A binder for this site on an ArsR family DNA-binding transcriptional regulator, from the Rhizobium/Agrobacterium group, had to meet three kinds of chemistry at once. The target offered nonpolar side chains (Ile44, Leu96, Ile105), charged ones (Glu45, Arg46, Arg89, Arg97), and a loop with backbone groups open to hydrogen bonding (Gly106, Glu108). All structures and binding changes described here were computed predictions, not laboratory observations.

Target sequence: MNMLVRDMVPQQSTPMDEVDLEQIAMLFSTLANSARLAIFCRIIEREWSVNDLADEVGLRQSALSQHLRKLRDAKVVKTRRERQIVYYRCADATVLRLLSQVGLIGSEQLITELPSI

Starting minibinder, 79 residues: QRVKTEDADIDVEVEDDFVLAVVTFKDGSRDVFIGDYNPDRNPQEFTFLFFSKPQGQNYRLTVIIRNGEIDVTLERLPQ

This is the structural model for those sequences.
């Protein structure tokens, strides 16, 4: 790269807050699958090893691995390795808020059940 | 931070702009809640009303954040 010339100020290419429509589209594509929604419902509760998560959601490990790759590509999960075991967790704010809007988790200003009569 | 109550353990994570609460009942069932958090508001209180199907019970979960301290209660509600 490049230039030693400090007399010219390069324009910043993006504002830090600029909306990235392609990243948002990837997020929705990632959520648009019932198996991945079931995975999200588990990994927002706590971290899970791949083996335990596969058993919990009723998938073979190869199918789960393909889904988890999509979640990693969308940058909505964290991983932790302990020896040969990989654990997955989701605490992504956008995922959590979307799940709340569709009623898969509760929110502070919504009554997730009718008030007691 | 984890708070033990009579019916459940409650895990609360406070982030820059949200709070996440996970209620884990003794049978292992879980309910998850999110609240919008504004650190400039002190104290800030969150109330979640929900029905736990495995417990067969309505609950009120209250989370209060005051000066960075978290106070949590879980109350059974009448049917």
């Amino acid at each position: 790269m490049n230039m030693l010339v400090r007399d010219m100020v390069p324009q910043q290419s993006t504002p830090m807050d600029e909306v990235d429509l392609e990243q948002i589209a990837m997020l929705f594509s990632t959520l648009a699958n019932s198996a991945r929604l079931a995975i999200f419902c588990r990994i927002i509760e706590r971290e899970w090893s791949v083996n335990d998560l596969a058993d919990e959601v009723g998938l073979r490990q190869s199918a789960l691995s393909q889904h988890l790759r999509k979640l990693r590509d969308a940058k909505v999960v964290k991983t932790r390795r302990e020896r040969q075991i990989v654990y997955y967790r989701c605490a992504d704010a956008t995922v959590l808020r979307l799940l709340s809007q569709v009623g898969l988790i509760g929110s502070e200003q919504l009554i997730t059940e009718l008030p007691s009569i | 931070q984890r708070v033990k109550t009579e019916d459940a353990d409650i895990d609360v994570e406070v982030e820059d702009d949200f709070v996440l609460a996970v209620v884990t009942f003794k049978d292992g069932s879980r309910d998850v809640f999110i609240g919008d958090y504004n650190p400039d508001r002190n104290p800030q209180e969150f109330t979640f009303l929900f029905f736990s199907k495995p417990q067969g019970q309505n609950y009120r979960l209250t989370v209060i954040i005051r000066n960075g301290e978290i106070d949590v209660t879980l109350e059974r509600l009448p049917q």

The binder's fourth strand hydrogen-bonded to the target loop through the backbones of Val32 and Ile34. Their side chains, with those of binder Phe18 and Leu20, met the nonpolar surface, while binder Glu13, Asp17, Arg30 and Asp36 formed salt bridges. Each round made substitutions in the parent sequence, meaning the best design so far, and a variant replaced that parent only if it was predicted to bind better.

## Round 1: positions 17 and 46

D17R+F46Q was predicted to bind far worse than the starting design. Binder Asp17 had made a salt bridge and a backbone hydrogen bond with target Arg97, while binder Phe46 only grazed target Glu108. The variant could not be placed reliably on the target. Repulsion between two arginines was a plausible cause, though either substitution could have contributed.

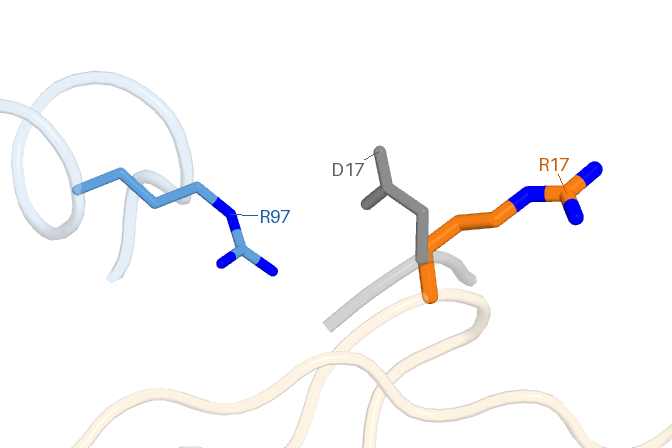
D17R beside target Arg97, with the old side chain gray, the new one orange and target residues blue, as in all the close-ups. The close-ups each come from a single predicted structure, whose polar contacts are dashed; the description keeps to bonds found in a majority of the models.

## Round 2: positions 48 and 49

With F48Y+L49H, predicted binding was weaker. Binder Tyr48 lay against target Ser107 and Glu108, as phenylalanine had. Binder His49 gave up leucine's contact with target Ile111, instead touching Leu114 and making a backbone hydrogen bond to Gln109. These new contacts may not have repaid the lost nonpolar one.

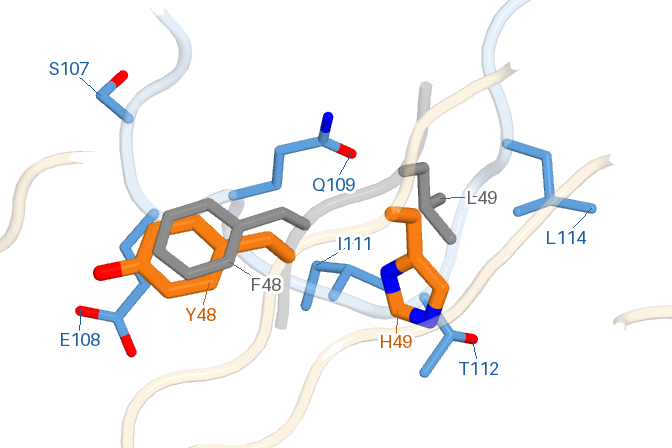
F48Y+L49H with target Ser107, Glu108, Gln109, Ile111 and Leu114.

## Round 3: positions 17 and 33

D17Y+F33W was predicted to impair binding severely, and no dependable complex emerged. Tyrosine removed the charge that binder Asp17 had offered target Arg97. Tryptophan added bulk where binder Phe33 had rested on target Gly106, a residue with no side chain to keep a ring away from its backbone. Either change might have unsettled the interface.

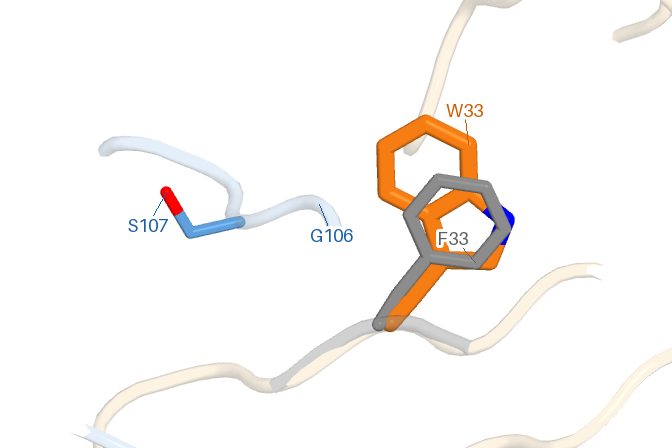
F33W beside target Gly106 and Ser107.

## Round 4: positions 33 and 51

Predicted binding was much weaker for F33Q+F51W, whose position on the target was uncertain. Binder Phe51 had made no consistent target contact, so losing the Phe33 ring from target Gly106 was the more direct explanation. An effect of Trp51 on the binder's own fold also remained possible.

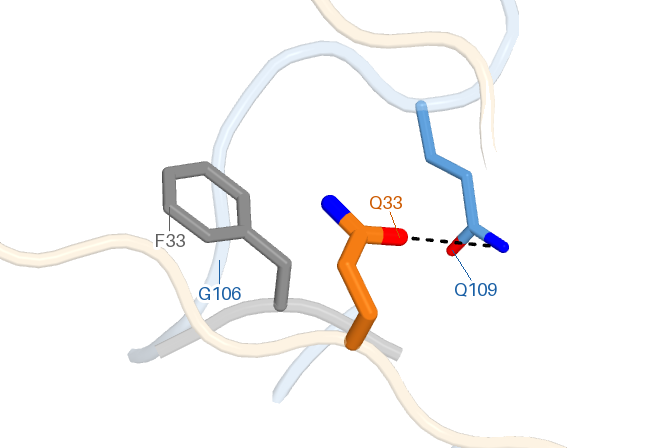
F33Q with target Gly106 and Gln109.

## Round 5: positions 33 and 51

F33H+F51W was predicted to bind worse than the parent sequence. Binder His33 still lay on target Gly106, and position 51 still had no regular partner. The loss was smaller than in round 4, and the two variants differed only at position 33, suggesting that a flat ring suited this spot better than a flexible amide.

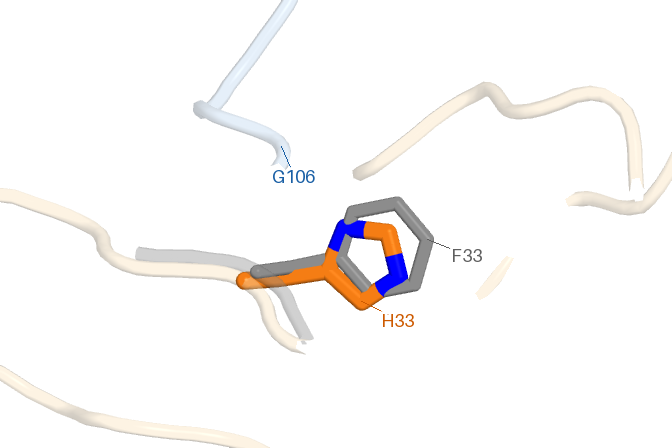
F33H beside target Gly106.

## Round 6: positions 30 and 33

R30K+F33M was predicted to bind much worse, with no trustworthy bound arrangement. Binder Arg30 had lain against target Glu45 and formed a salt bridge with it, despite the like charge of target Arg46 nearby. Lysine kept the charge but lacked arginine's broad, flat tip, and methionine removed the ring over target Gly106. Shape may therefore have mattered at one or both positions.

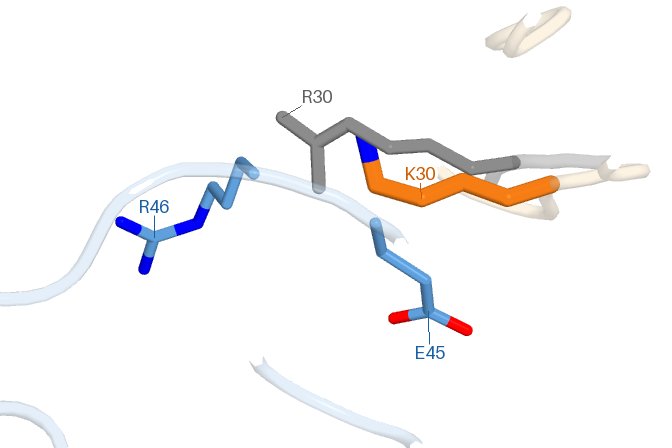
R30K with target Glu45 and Arg46.

## Round 7: positions 47 and 49

T47V+L49K left predicted binding essentially unchanged and was not kept. Binder Thr47 had brushed target Glu108, whereas Val47 made a hydrogen bond between its backbone and that of target Gln109. Binder Lys49 lost leucine's packing with target Ile111 and only skimmed Gln109. The gain and loss may have cancelled.

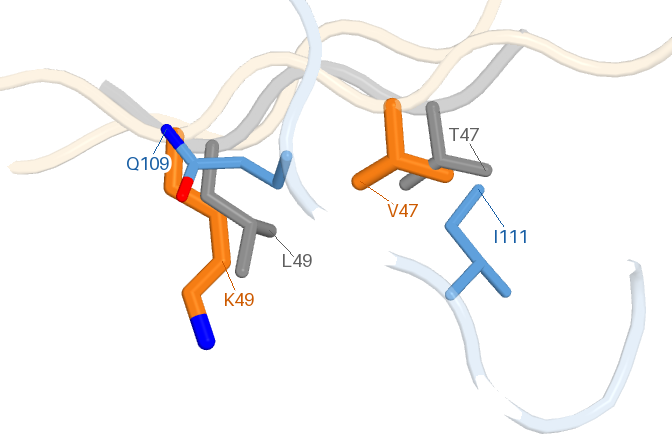
T47V+L49K with target Gln109 and Ile111.

## Round 8: positions 33 and 46

For F33Y+F46Q, predicted binding was far weaker. Local contacts did not explain this: binder Tyr33 still covered target Gly106, and binder Gln46 still grazed target Glu108. Elsewhere, the salt bridge from binder Asp17 to target Arg97 disappeared. That loss may have contributed, but could not be traced to either substitution alone.

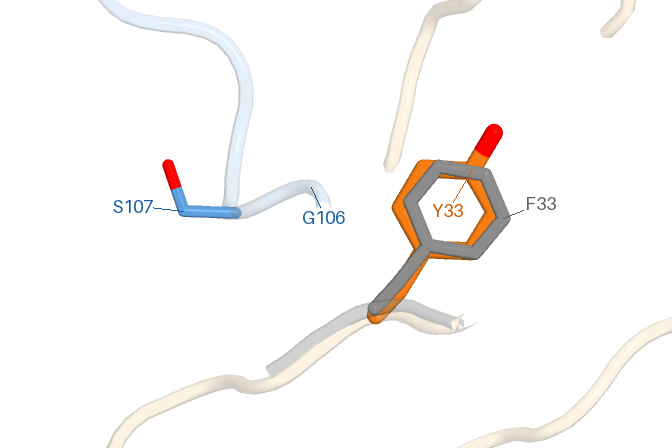
F33Y beside target Gly106 and Ser107.

## Round 9: positions 22 and 30

V22D+R30M was predicted to impair binding greatly, leaving the bound geometry unresolved. Binder Val22 had lightly touched target Ile44 and Glu45. Aspartate would have brought a negative charge near that glutamate just as methionine removed its salt bridge to binder Arg30, plausibly turning attraction into repulsion.

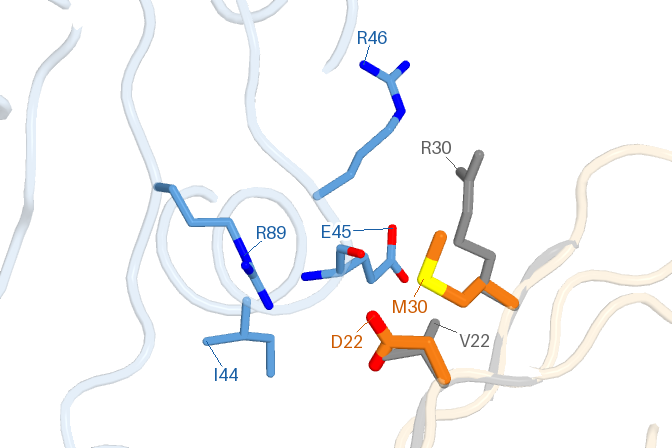
V22D+R30M laid onto the parent's pose, with target Ile44, Glu45, Arg46 and Arg89.

## Round 10: positions 13 and 49

The E13Q+L49S variant was predicted to bind far worse and could not be positioned with confidence. Neutral glutamine could not reproduce the salt bridge from binder Glu13 to target Arg89, and serine offered little of the nonpolar surface that binder Leu49 had presented to target Ile111. Since round 7 had tolerated losing that leucine, the missing charge seemed the likelier cause, though it was not tested alone.

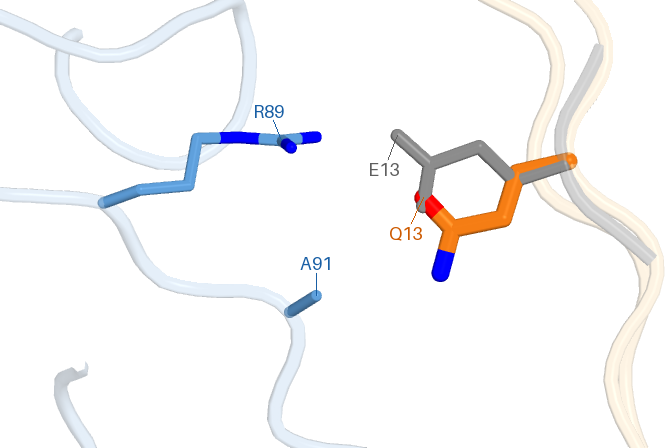
E13Q overlaid on the parent's pose, near target Arg89 and Ala91.

## Round 11: positions 32 and 34

V32A+I34T made predicted binding much weaker, and no reliable complex resulted. Binder Val32 had packed against target Ile44 and Ile105, and binder Ile34 against target Leu96 and Ile105. Alanine and threonine could in principle make the same backbone hydrogen bonds, so the likely problem was that smaller or more polar side chains covered this patch poorly.

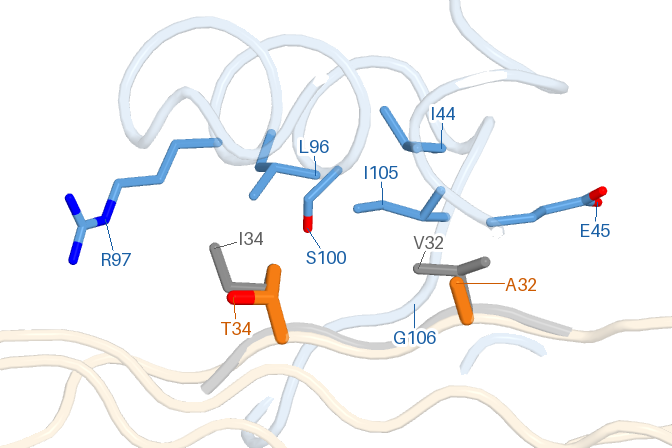
V32A+I34T placed in the parent's pose, with target Ile44, Leu96, Ile105 and Gly106.

## Round 12: positions 18 and 32

F18Y+V32E was predicted to impair binding sharply, with no clear placement on the target. Binder Phe18 had contacted target Ala93 and Leu96, and tyrosine added a hydroxyl to that ring. Glutamate put a charge where binder Val32 had met two target isoleucines. Burying a carboxylate is costly, which made this the stronger suspect without clearing the tyrosine.

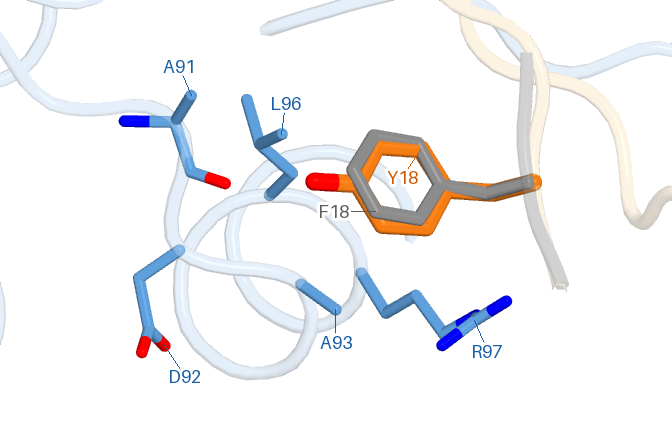
F18Y laid onto the parent's pose, near target Ala93, Leu96 and Arg97.

## Round 13: positions 13 and 36

With E13Y+D36Q, predicted binding was far weaker and the complex was poorly defined. Binder Glu13 had paired with target Arg89, and binder Asp36 with target Arg97. Both replacements were neutral, so the loss of charge pairing probably explained the result.

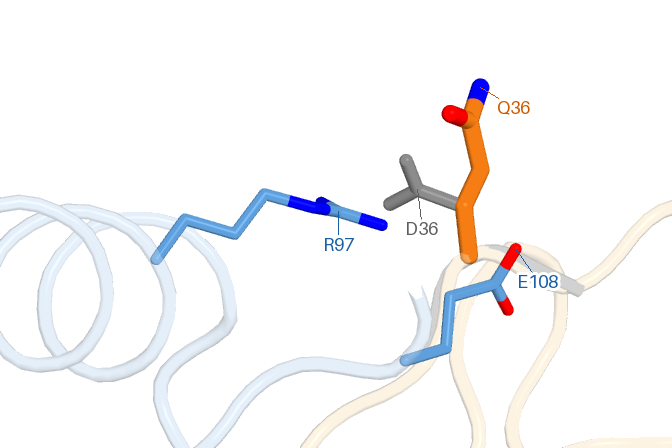
D36Q overlaid on the parent's pose, with target Arg97 and Glu108.

## Round 14: positions 15 and 58

E15Q+N58R was predicted to improve binding and became the parent sequence. Binder position 15 had no consistent target contact before or after, and position 58 went from none to a faint touch on target Ser116. These contacts did little to explain the gain. Both substitutions shifted the binder's net charge in the positive direction, so a longer-range electrostatic effect was possible.

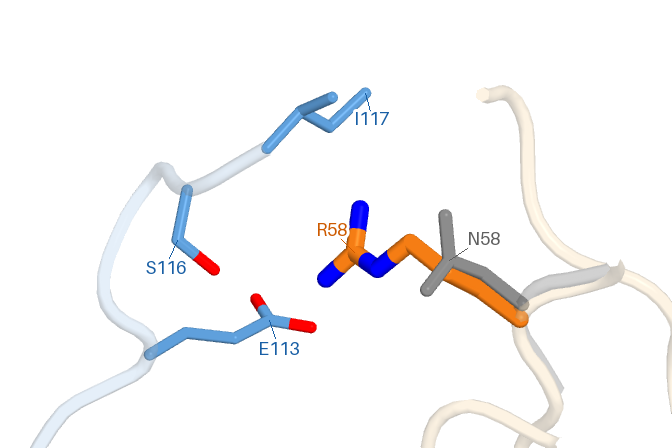
N58R with target Glu113, Ser116 and Ile117.

## Round 15: positions 32 and 36

V32L+D36W was predicted to bind much worse than the new parent, and its placement was unreliable. Binder Val32 had sat against target Ile44, Glu45 and Ile105 while hydrogen-bonding to the Gly106 backbone. The longer leucine may have crowded that junction, and tryptophan could not replace the salt bridge from binder Asp36 to target Arg97.

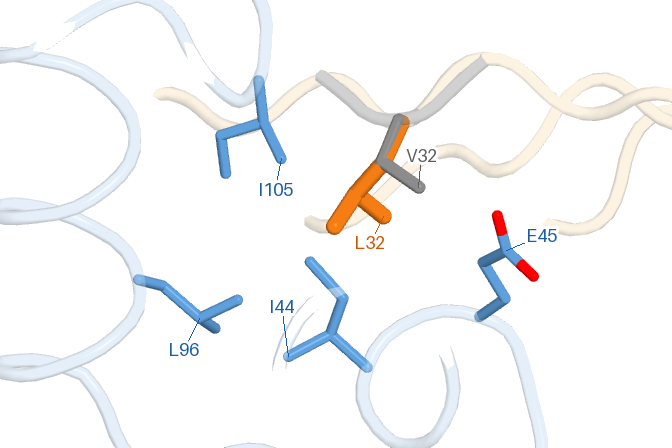
V32L placed in the parent's pose, among target Ile44, Glu45, Leu96 and Ile105.

## Round 16: positions 18 and 21

Predicted binding was stronger with F18V+A21V, and both substitutions were kept. Where binder Phe18 had touched target Ala93 and Leu96, Val18 touched Ala93 and Arg97. Binder position 21 had no lasting target contact as either residue. Elsewhere, binder Ile34 gained packing with target Arg97 and Ser100, while binder Val32 lost its packing with target Ile44. The sheet may have settled differently against the target helix, perhaps helped by valine's preference for strands, but neither substitution could be credited alone.

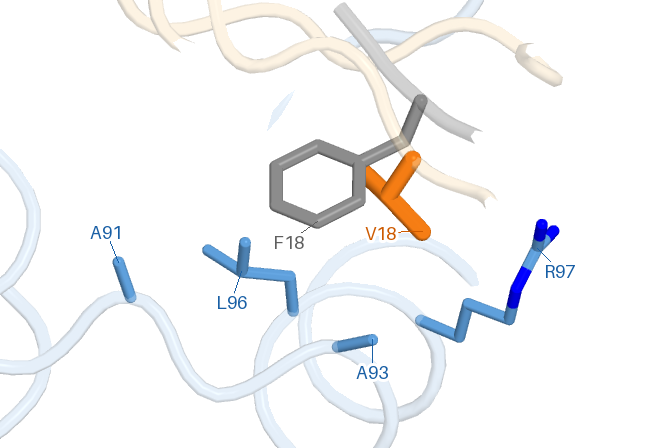
F18V with target Ala91, Ala93, Leu96 and Arg97.

## The resulting design

The best design carried E15Q+F18V+A21V+N58R and was predicted to bind far better than the start, in a confidently modelled complex.

Final sequence: QRVKTEDADIDVEVQDDVVLVVVTFKDGSRDVFIGDYNPDRNPQEFTFLFFSKPQGQRYRLTVIIRNGEIDVTLERLPQ

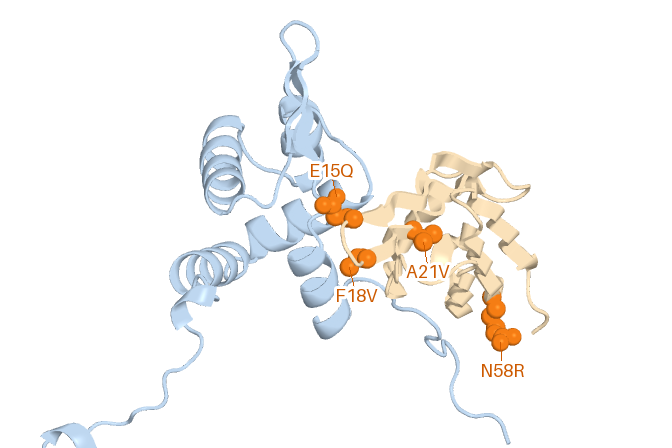
The whole final complex, with the target pale blue, the binder pale orange and the side chains of E15Q+F18V+A21V+N58R as orange spheres.

Because substitutions always came in pairs, the preferences at single positions remained inferences. The predictions favored a binder strand hydrogen-bonded to the backbone of target Gly106 and Glu108, with branched, nonpolar Val32 and Ile34 covering target Ile105, and binder Ile34 and Leu20 covering target Leu96. They also favored phenylalanine at binder positions 33 and 48, lying along the target loop. Around this core they favored matched charges: binder Glu13 for target Arg89, binder Asp17 and Asp36 for target Arg97, and binder Arg30 for target Glu45.

The changes to avoid, by these predictions, were removing or reversing those charges, placing an acid near target Glu45, replacing binder Phe33, and altering the size or polarity of binder positions 32 and 34. The favored changes left that core and its salt bridges in place, pairing Gln15 with Arg58 away from the binder's main contacts and setting valines at its positions 18 and 21.